# Substitutions at the interface between a minibinder and ribosomal protein uL23

A binder for this site on large ribosomal subunit protein uL23, from the PVC group, faces a mixed chemical problem. It has to cover hydrophobic side chains spread over strands, helices and a C-terminal loop, while accommodating lysines and exposed backbone groups that lose their water when buried.

Target sequence: MKNSADIIKKVLLSEKGMILSEEQNKYMFSVAMDANKVEIKRAVEELFNVRVMAVNTMRRKGKKKRLRTARYGMTAASKRAVVTLHADDSINLI

Starting binder, 63 residues: DEEREIVAFFLEFARKNGGKVPIIRLIREYYASAKGRSSKSMSYASEVLIRHRPEMRAILRAQ

The two are predicted to dock like this:
Amino acid sequence: MKNSADIIKKVLLSEKGMILSEEQNKYMFSVAMDANKVEIKRAVEELFNVRVMAVNTMRRKGKKKRLRTARYGMTAASKRAVVTLHADDSINLI
Amino acid sequence: DEEREIVAFFLEFARKNGGKVPIIRLIREYYASAKGRSSKSMSYASEVLIRHRPEMRAILRAQ
């Protein structure tokens, strides 16, 4: 049984992502690879008590990432979702 | 232990700002605080926020 916290892993911050949230009420999330749009919509609505108007998903391939040290980092394959909220809703701590 | 410090930062910042704080702002402010300014630190703080939001909400609402 997947719960909302297992589906929604983290909110992604980038300069583009911050502009999206401020101007278009859109949030980019890292989500479970096996989550579909319906599951993502439900999870966001349940977790944040907001109304989701749209979900757009995109898949990211994992890449071998060379760190400055001798240690290797590997970006795992990941799935992202851009979630559009109702105009009156926002995601706040409270 | 780092998780606890991140949670404490989020709670302190929310209290200073009257409670209702966008989660994006919280993560950005933590990253800007000069603690652990790697991409891993920002990513981890985002995970911590999502995982702990229900309990932080409860704490702040009890205030």

Structures and effects on binding all come from a prediction model, and none is measured. Each mutant is compared with its parent, the best design up to that point. Substitutions are always in the binder and come in pairs, so their individual effects remain uncertain.

## The target's C-terminal loop

Leucine in place of Ala14, with methionine in place of Arg57, is predicted to weaken binding greatly. In the parent, Ala14 only grazes target Leu93, while Arg57 lies against target Leu93 and Ile94. The mutant cannot be placed reliably, so its contacts offer no explanation. Crowding by leucine and loss of arginine's polar tip are both possible.

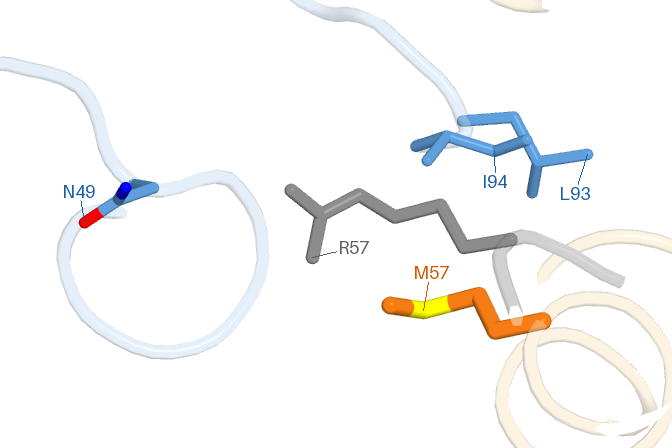
Methionine in place of Arg57 near target Asn49, Leu93 and Ile94, with the old side chain gray, the new one orange and target residues blue. The close-ups each come from a single predicted structure, whose polar contacts are dashed; the description keeps to bonds found in a majority of the models.

Serine in place of Val21 and leucine in place of Ile23 come out far behind in the prediction. Both original residues form backbone hydrogen bonds, Val21 with target Leu93 and Ile23 with target Ile91, and Ile23 also contacts target Val11 and Asn92. No dependable binding mode remains. Both substitutions remove β-branching, which may help hold this backbone in position.

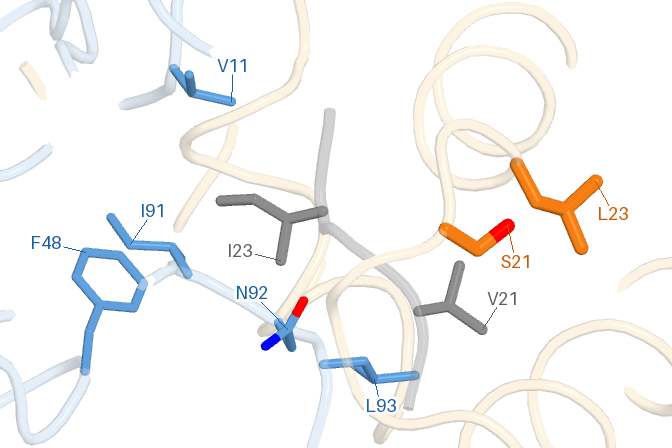
Serine in place of Val21 and leucine in place of Ile23, overlaid on the parent's pose by target Val11, Phe48 and Ile91 to Leu93.

## The strand around target Lys10 and Val11

With leucine in place of Ile24 and tryptophan in place of Glu47, predicted binding is stronger. Leu24 keeps isoleucine's contacts with target Val11 and Tyr27 but leaves target Leu13. Trp47 rests on target Lys10, as glutamate does, and its broad ring may cover the lysine's hydrocarbon stem better. Binder Val21 also gains target Ile94. This mutant becomes the parent.

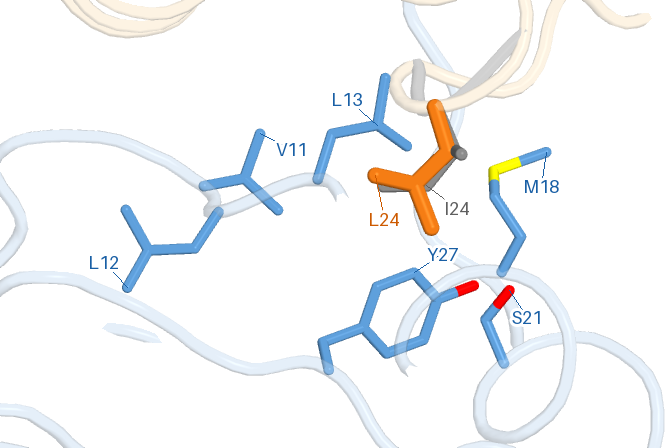
Leucine in place of Ile24, with target Val11, Leu13, Met18 and Tyr27.

Asparagine in place of Ser46, together with alanine in place of Arg53, is predicted to impair binding. Asn46 preserves the hydrogen bond to the backbone of target Val11 and adds contact with target Lys10. Ala53 gives up arginine's bonds to the backbone of target Leu47 and Asn92 and scarcely reaches target Phe48 and Leu93. Uncovering those hydrophobic residues is the likelier cost.

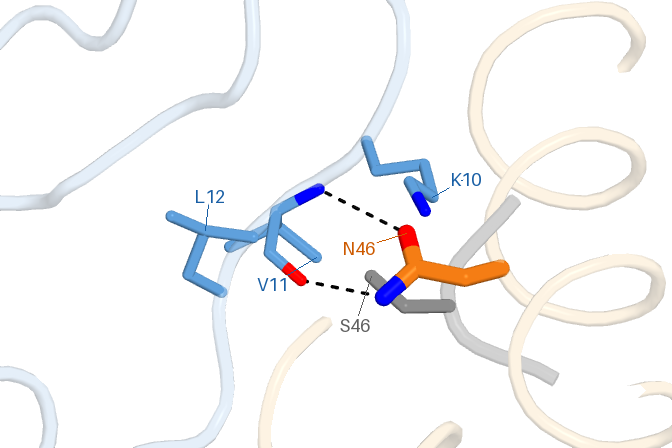
Asparagine in place of Ser46, beside target Lys10, Val11 and Leu12.

## The surface around target Phe48

A mutant with glutamine in place of Arg28 and lysine in place of Arg53 is much less likely to bind, by the model. Gln28 retains target Met18 and adds target Leu13. Lys53 still lies on target Phe48 and Leu93 and bonds to the backbone of target Leu47, but trades the bond to target Asn92 for one to Leu93. Binder Arg57 loses its hold on target Leu93. These modest rearrangements do not readily explain so large a drop.

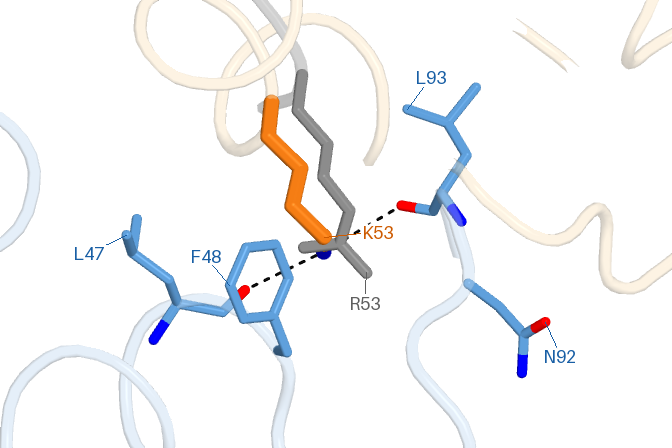
Lysine in place of Arg53, with target Leu47, Phe48, Asn92 and Leu93.

Valine in place of Ile23 and threonine in place of Ile50 are predicted to weaken binding. Val23 keeps the backbone bond to target Ile91 but no longer reaches target Val11. Thr50 stays on target Lys9 and Lys10 and picks up Ile8, but loses Phe48. New hydrogen bonds from binder Arg53 and Arg57 to target Asn49 apparently cannot make up for the reduced hydrophobic cover.

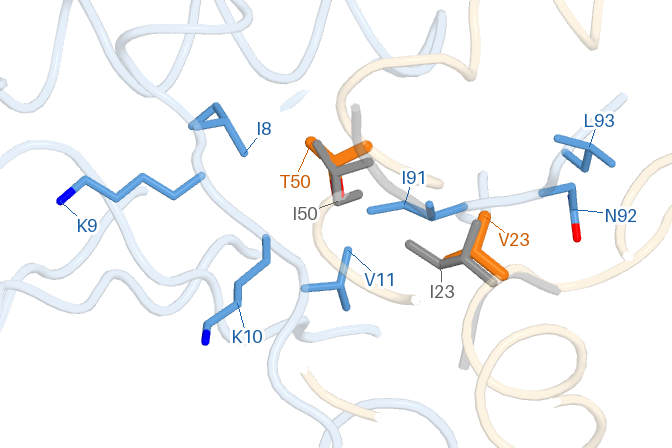
Valine in place of Ile23 and threonine in place of Ile50, with target Ile8 to Val11 and Ile91 to Leu93.

## The binder loop opposite target Leu93 and Ile94

Predicted binding is far weaker with asparagine in place of Val21 and glutamine in place of Trp47. The parent's Val21 pairs with the backbone of target Leu93 and touches Ile94, and its Trp47 covers target Lys10. The model finds no convincing arrangement for the mutant. Either polar replacement could sacrifice useful nonpolar surface.

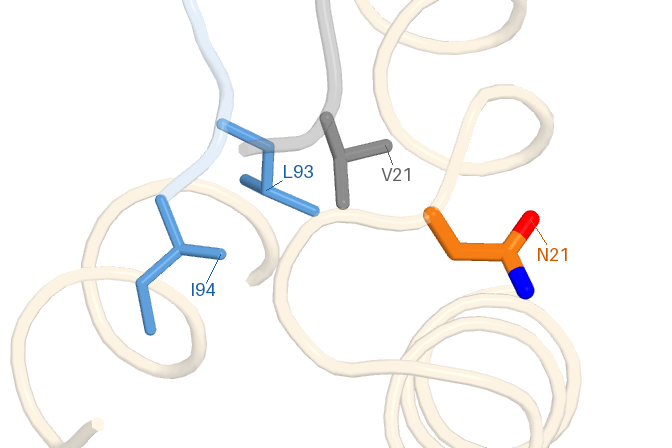
Asparagine in place of Val21, overlaid on the parent's pose by target Leu93 and Ile94.

Isoleucine in place of Val21, paired with lysine in place of Leu60, also falls far behind in the prediction. Both original residues meet target Leu93 and Ile94, and again no reliable complex emerges. Lysine would bring a charge to this hydrophobic pair. Isoleucine keeps valine's branching, so any harm at position 21 may reflect its extra bulk.

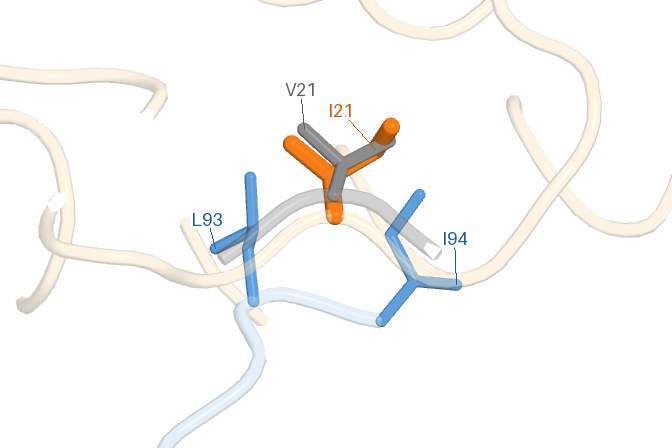
Isoleucine in place of Val21, next to target Leu93 and Ile94.

## The face of binder helix 3

Glutamate in place of Lys40 and phenylalanine in place of Arg53 are predicted to improve binding. Position 40 has no persistent target contact with either residue. Phe53 forfeits arginine's hydrogen bonds but lies against target Phe48, Asn92 and Leu93. Binder Arg57 gains bonds to the backbone of target Phe48 and Asn92, and binder Pro54 meets target Leu47. The ring plausibly covers the hydrophobic patch while Arg57 takes over the polar role. Both substitutions are carried forward.

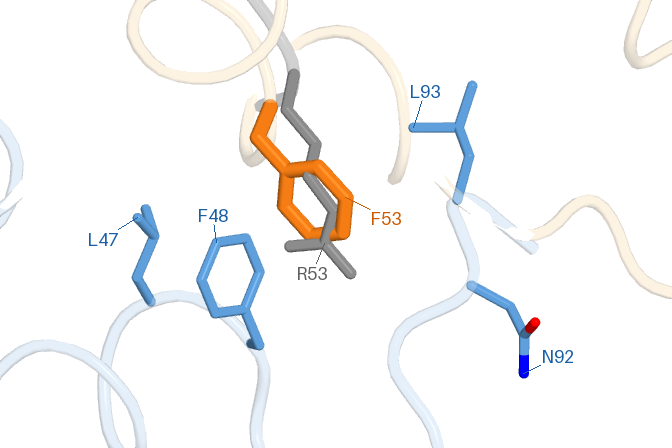
Phenylalanine in place of Arg53, among target Leu47, Phe48, Asn92 and Leu93.

Serine in place of Asp1, with arginine in place of Met42, comes out ahead in the prediction. Neither new residue contacts the target consistently, and methionine's contact with target Leu13 disappears. Binder Tyr31 now meets Leu13, Ile23 gains target Phe48 and Ser46 gains target Lys10, while Leu24 leaves target Val11. The benefit may be indirect, and the contacts do not settle its cause. This mutant is the new parent.

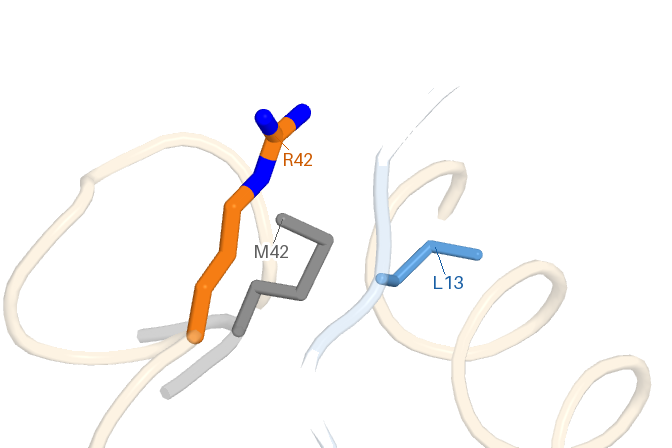
Arginine in place of Met42, near target Leu13.

Arginine in place of Ile50 and proline in place of Arg61 are predicted to impair binding severely. Ile50 sits against target Ile8, Lys9, Lys10, Val11 and Phe48, whereas Arg61 only brushes target Ile94. The mutant has no trustworthy placement. Arginine would bury a positive charge beside lysines, and proline could disturb the end of the helix.

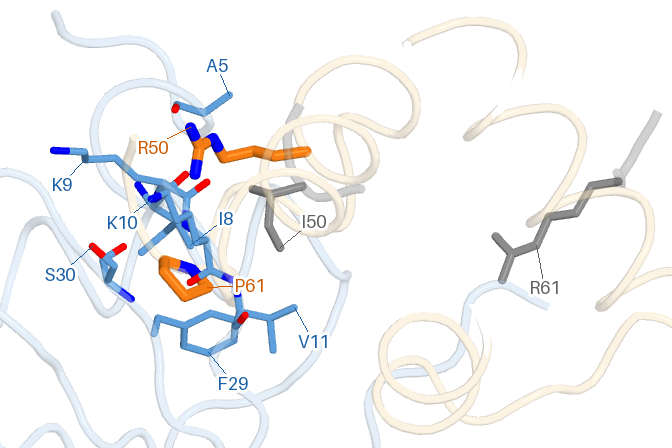
Arginine in place of Ile50 and proline in place of Arg61, overlaid on the parent's pose near target Ala5, Ile8 to Val11 and Phe29.

## The flanks at target Tyr27 and Asn92

With histidine in place of Pro22 and tyrosine in place of Leu24, the binder is less likely to bind, by the model. Pro22 hardly meets the target, whereas His22 hydrogen-bonds to target Tyr27 and Asn92. Tyr24 keeps target Tyr27, exchanges Met18 for Val11, Leu13 and Ser21, and bonds to the backbone of target Met28. Binder Val21 loses target Ile94. The added contacts do not explain the decline, though losing proline's rigidity might contribute.

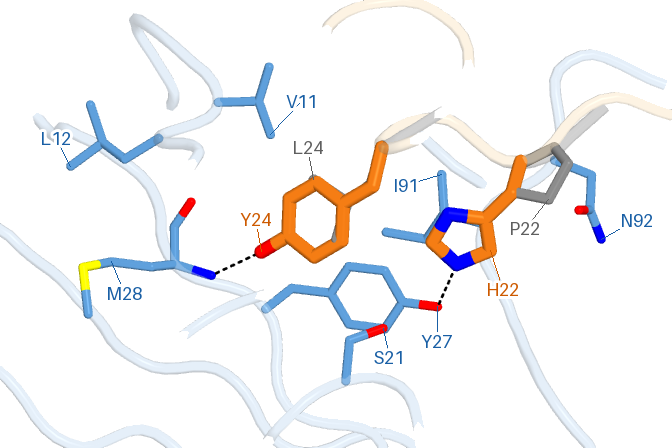
Histidine in place of Pro22 and tyrosine in place of Leu24, with target Val11, Ser21, Tyr27, Met28 and Asn92.

Tyrosine in place of both Lys20 and Arg57 makes predicted binding much weaker. Lys20 leans on target Asn92, and Arg57 bonds to the backbone of target Phe48, Asn92 and Leu93. The mutant's position is unresolved. Tyrosine's lone hydroxyl is unlikely to reproduce arginine's network.

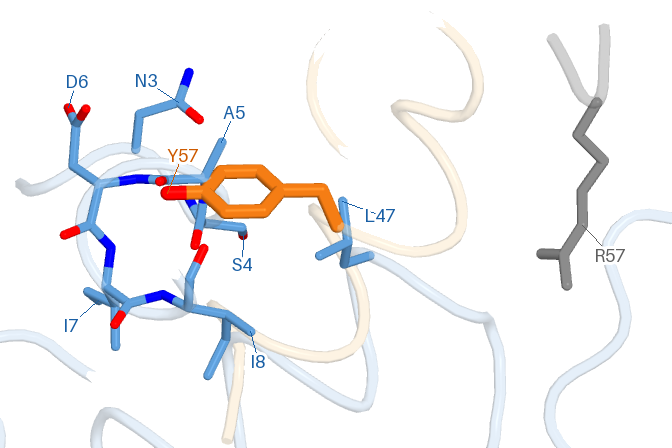
Tyrosine in place of Arg57, overlaid on the parent's pose, with target Asn3 to Ile8 and Leu47.

## Helix 3 from target Lys10 to Leu93

Valine in place of Ile50 and isoleucine in place of Arg57 come out behind in the prediction. Val50 retains all of isoleucine's partners. Ile57 still touches target Leu93, but its side chain cannot donate hydrogen bonds, and the bonds to the target backbone vanish. That loss is the more evident explanation, although the smaller valine may also fit less snugly.

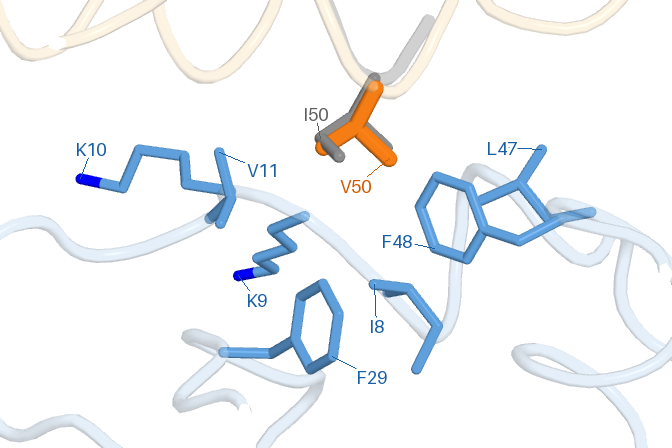
Valine in place of Ile50, with target Ile8 to Val11, Phe29 and Phe48.

Threonine in place of Ser43, with tyrosine in place of Arg51, is predicted to weaken binding. Thr43 touches target Lys10 without making serine's hydrogen bond, and position 51 only skims target Ala5 with either residue. Binder Ile23 also loses target Phe48, and Ser46 loses target Lys10. Threonine's methyl group may turn its hydroxyl away from the lysine.

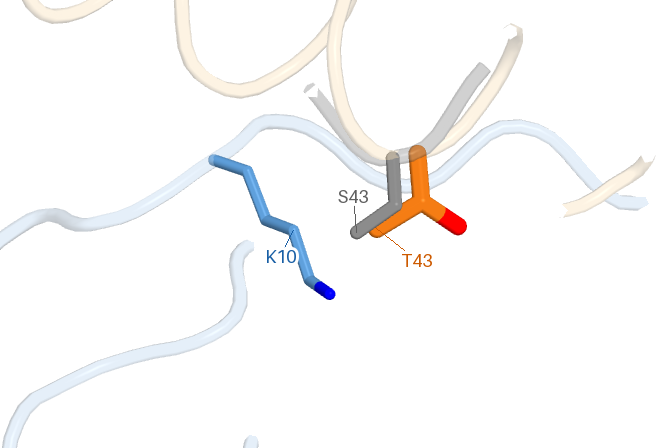
Threonine in place of Ser43, beside target Lys10.

## The patch between target Val11 and Phe48

A mutant carrying tyrosine in place of Ile23 and isoleucine in place of Phe53 is far less likely to bind, by the model. Tyr23 keeps target Phe48 and the backbone bond to Ile91, but leaves Val11 and Tyr27 for Asn92 and Leu93. Ile53 touches only target Phe48, giving up Ile91, Asn92 and Leu93. Binder Ile50 also loses target Lys9 and Val11. Moving the ring between these positions seems to disrupt their joint fit.

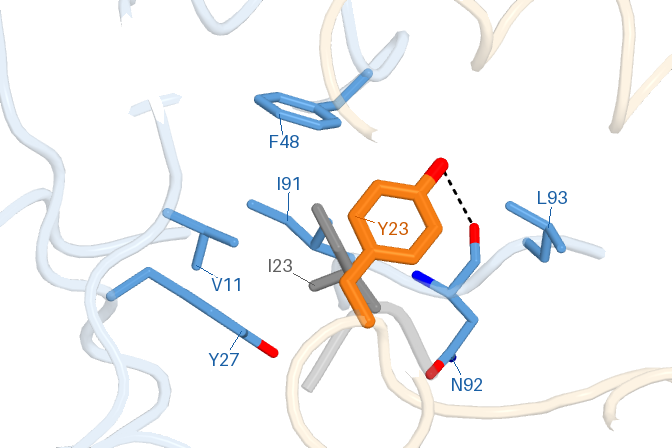
Tyrosine in place of Ile23, with target Val11, Tyr27, Phe48 and Ile91 to Leu93.

Phenylalanine in place of Ile50 and alanine in place of Pro54 are predicted to impair binding greatly. Phe50 keeps isoleucine's partners and adds target Phe29 and Leu47, while Ala54 loses proline's contact with target Leu47. Binder Ile23 comes away from target Val11, Tyr27 and Phe48, suggesting that the larger ring displaces its neighbor.

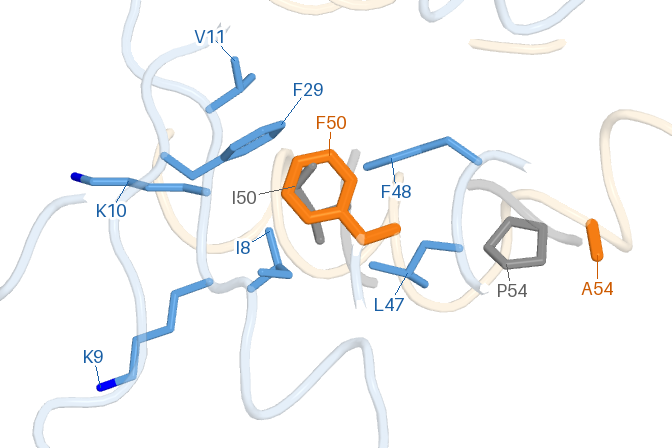
Phenylalanine in place of Ile50 and alanine in place of Pro54, with target Ile8 to Val11, Phe29, Leu47 and Phe48.

## The whole interface

The best design carries Ser1, Leu24, Glu40, Arg42, Trp47 and Phe53. It comes out far ahead of the starting binder in the prediction, with a confidently modelled interface.

Its sequence: SEEREIVAFFLEFARKNGGKVPILRLIREYYASAKGRSSESRSYASWVLIRHFPEMRAILRAQ

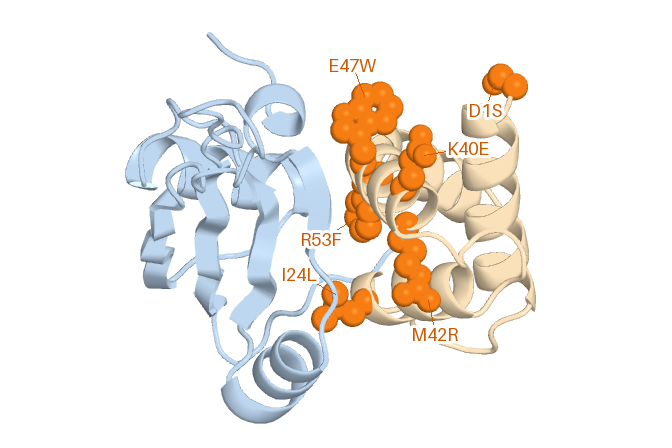
The final complex, with the target pale blue, the binder pale orange and side chains that differ from the start as orange spheres.

The predictions favor a closely fitted hydrophobic center: isoleucine at binder positions 23 and 50 against target Val11 and Phe48, and phenylalanine at 53 bridging to the C-terminal loop. Binder Val21 and Ile23 pair with that loop's backbone, while Leu26, Met56 and Leu60 cover target Leu93. On the flank, Leu24 meets target Met18 and Tyr27, and Trp47 covers target Lys10. The favored polar groups are arginine at 57, bonding to the target backbone, and serines at 43 and 46, bonding to target Lys10 and the backbone of Val11.

Within the limits of paired substitutions, the predictions argue against replacing Val21 or Arg57, resizing or reshaping Ile23 or Ile50, putting small or nonaromatic residues at 53, and introducing positive charge at 50 or 60. They favor preserving the central fit over simply adding contacts.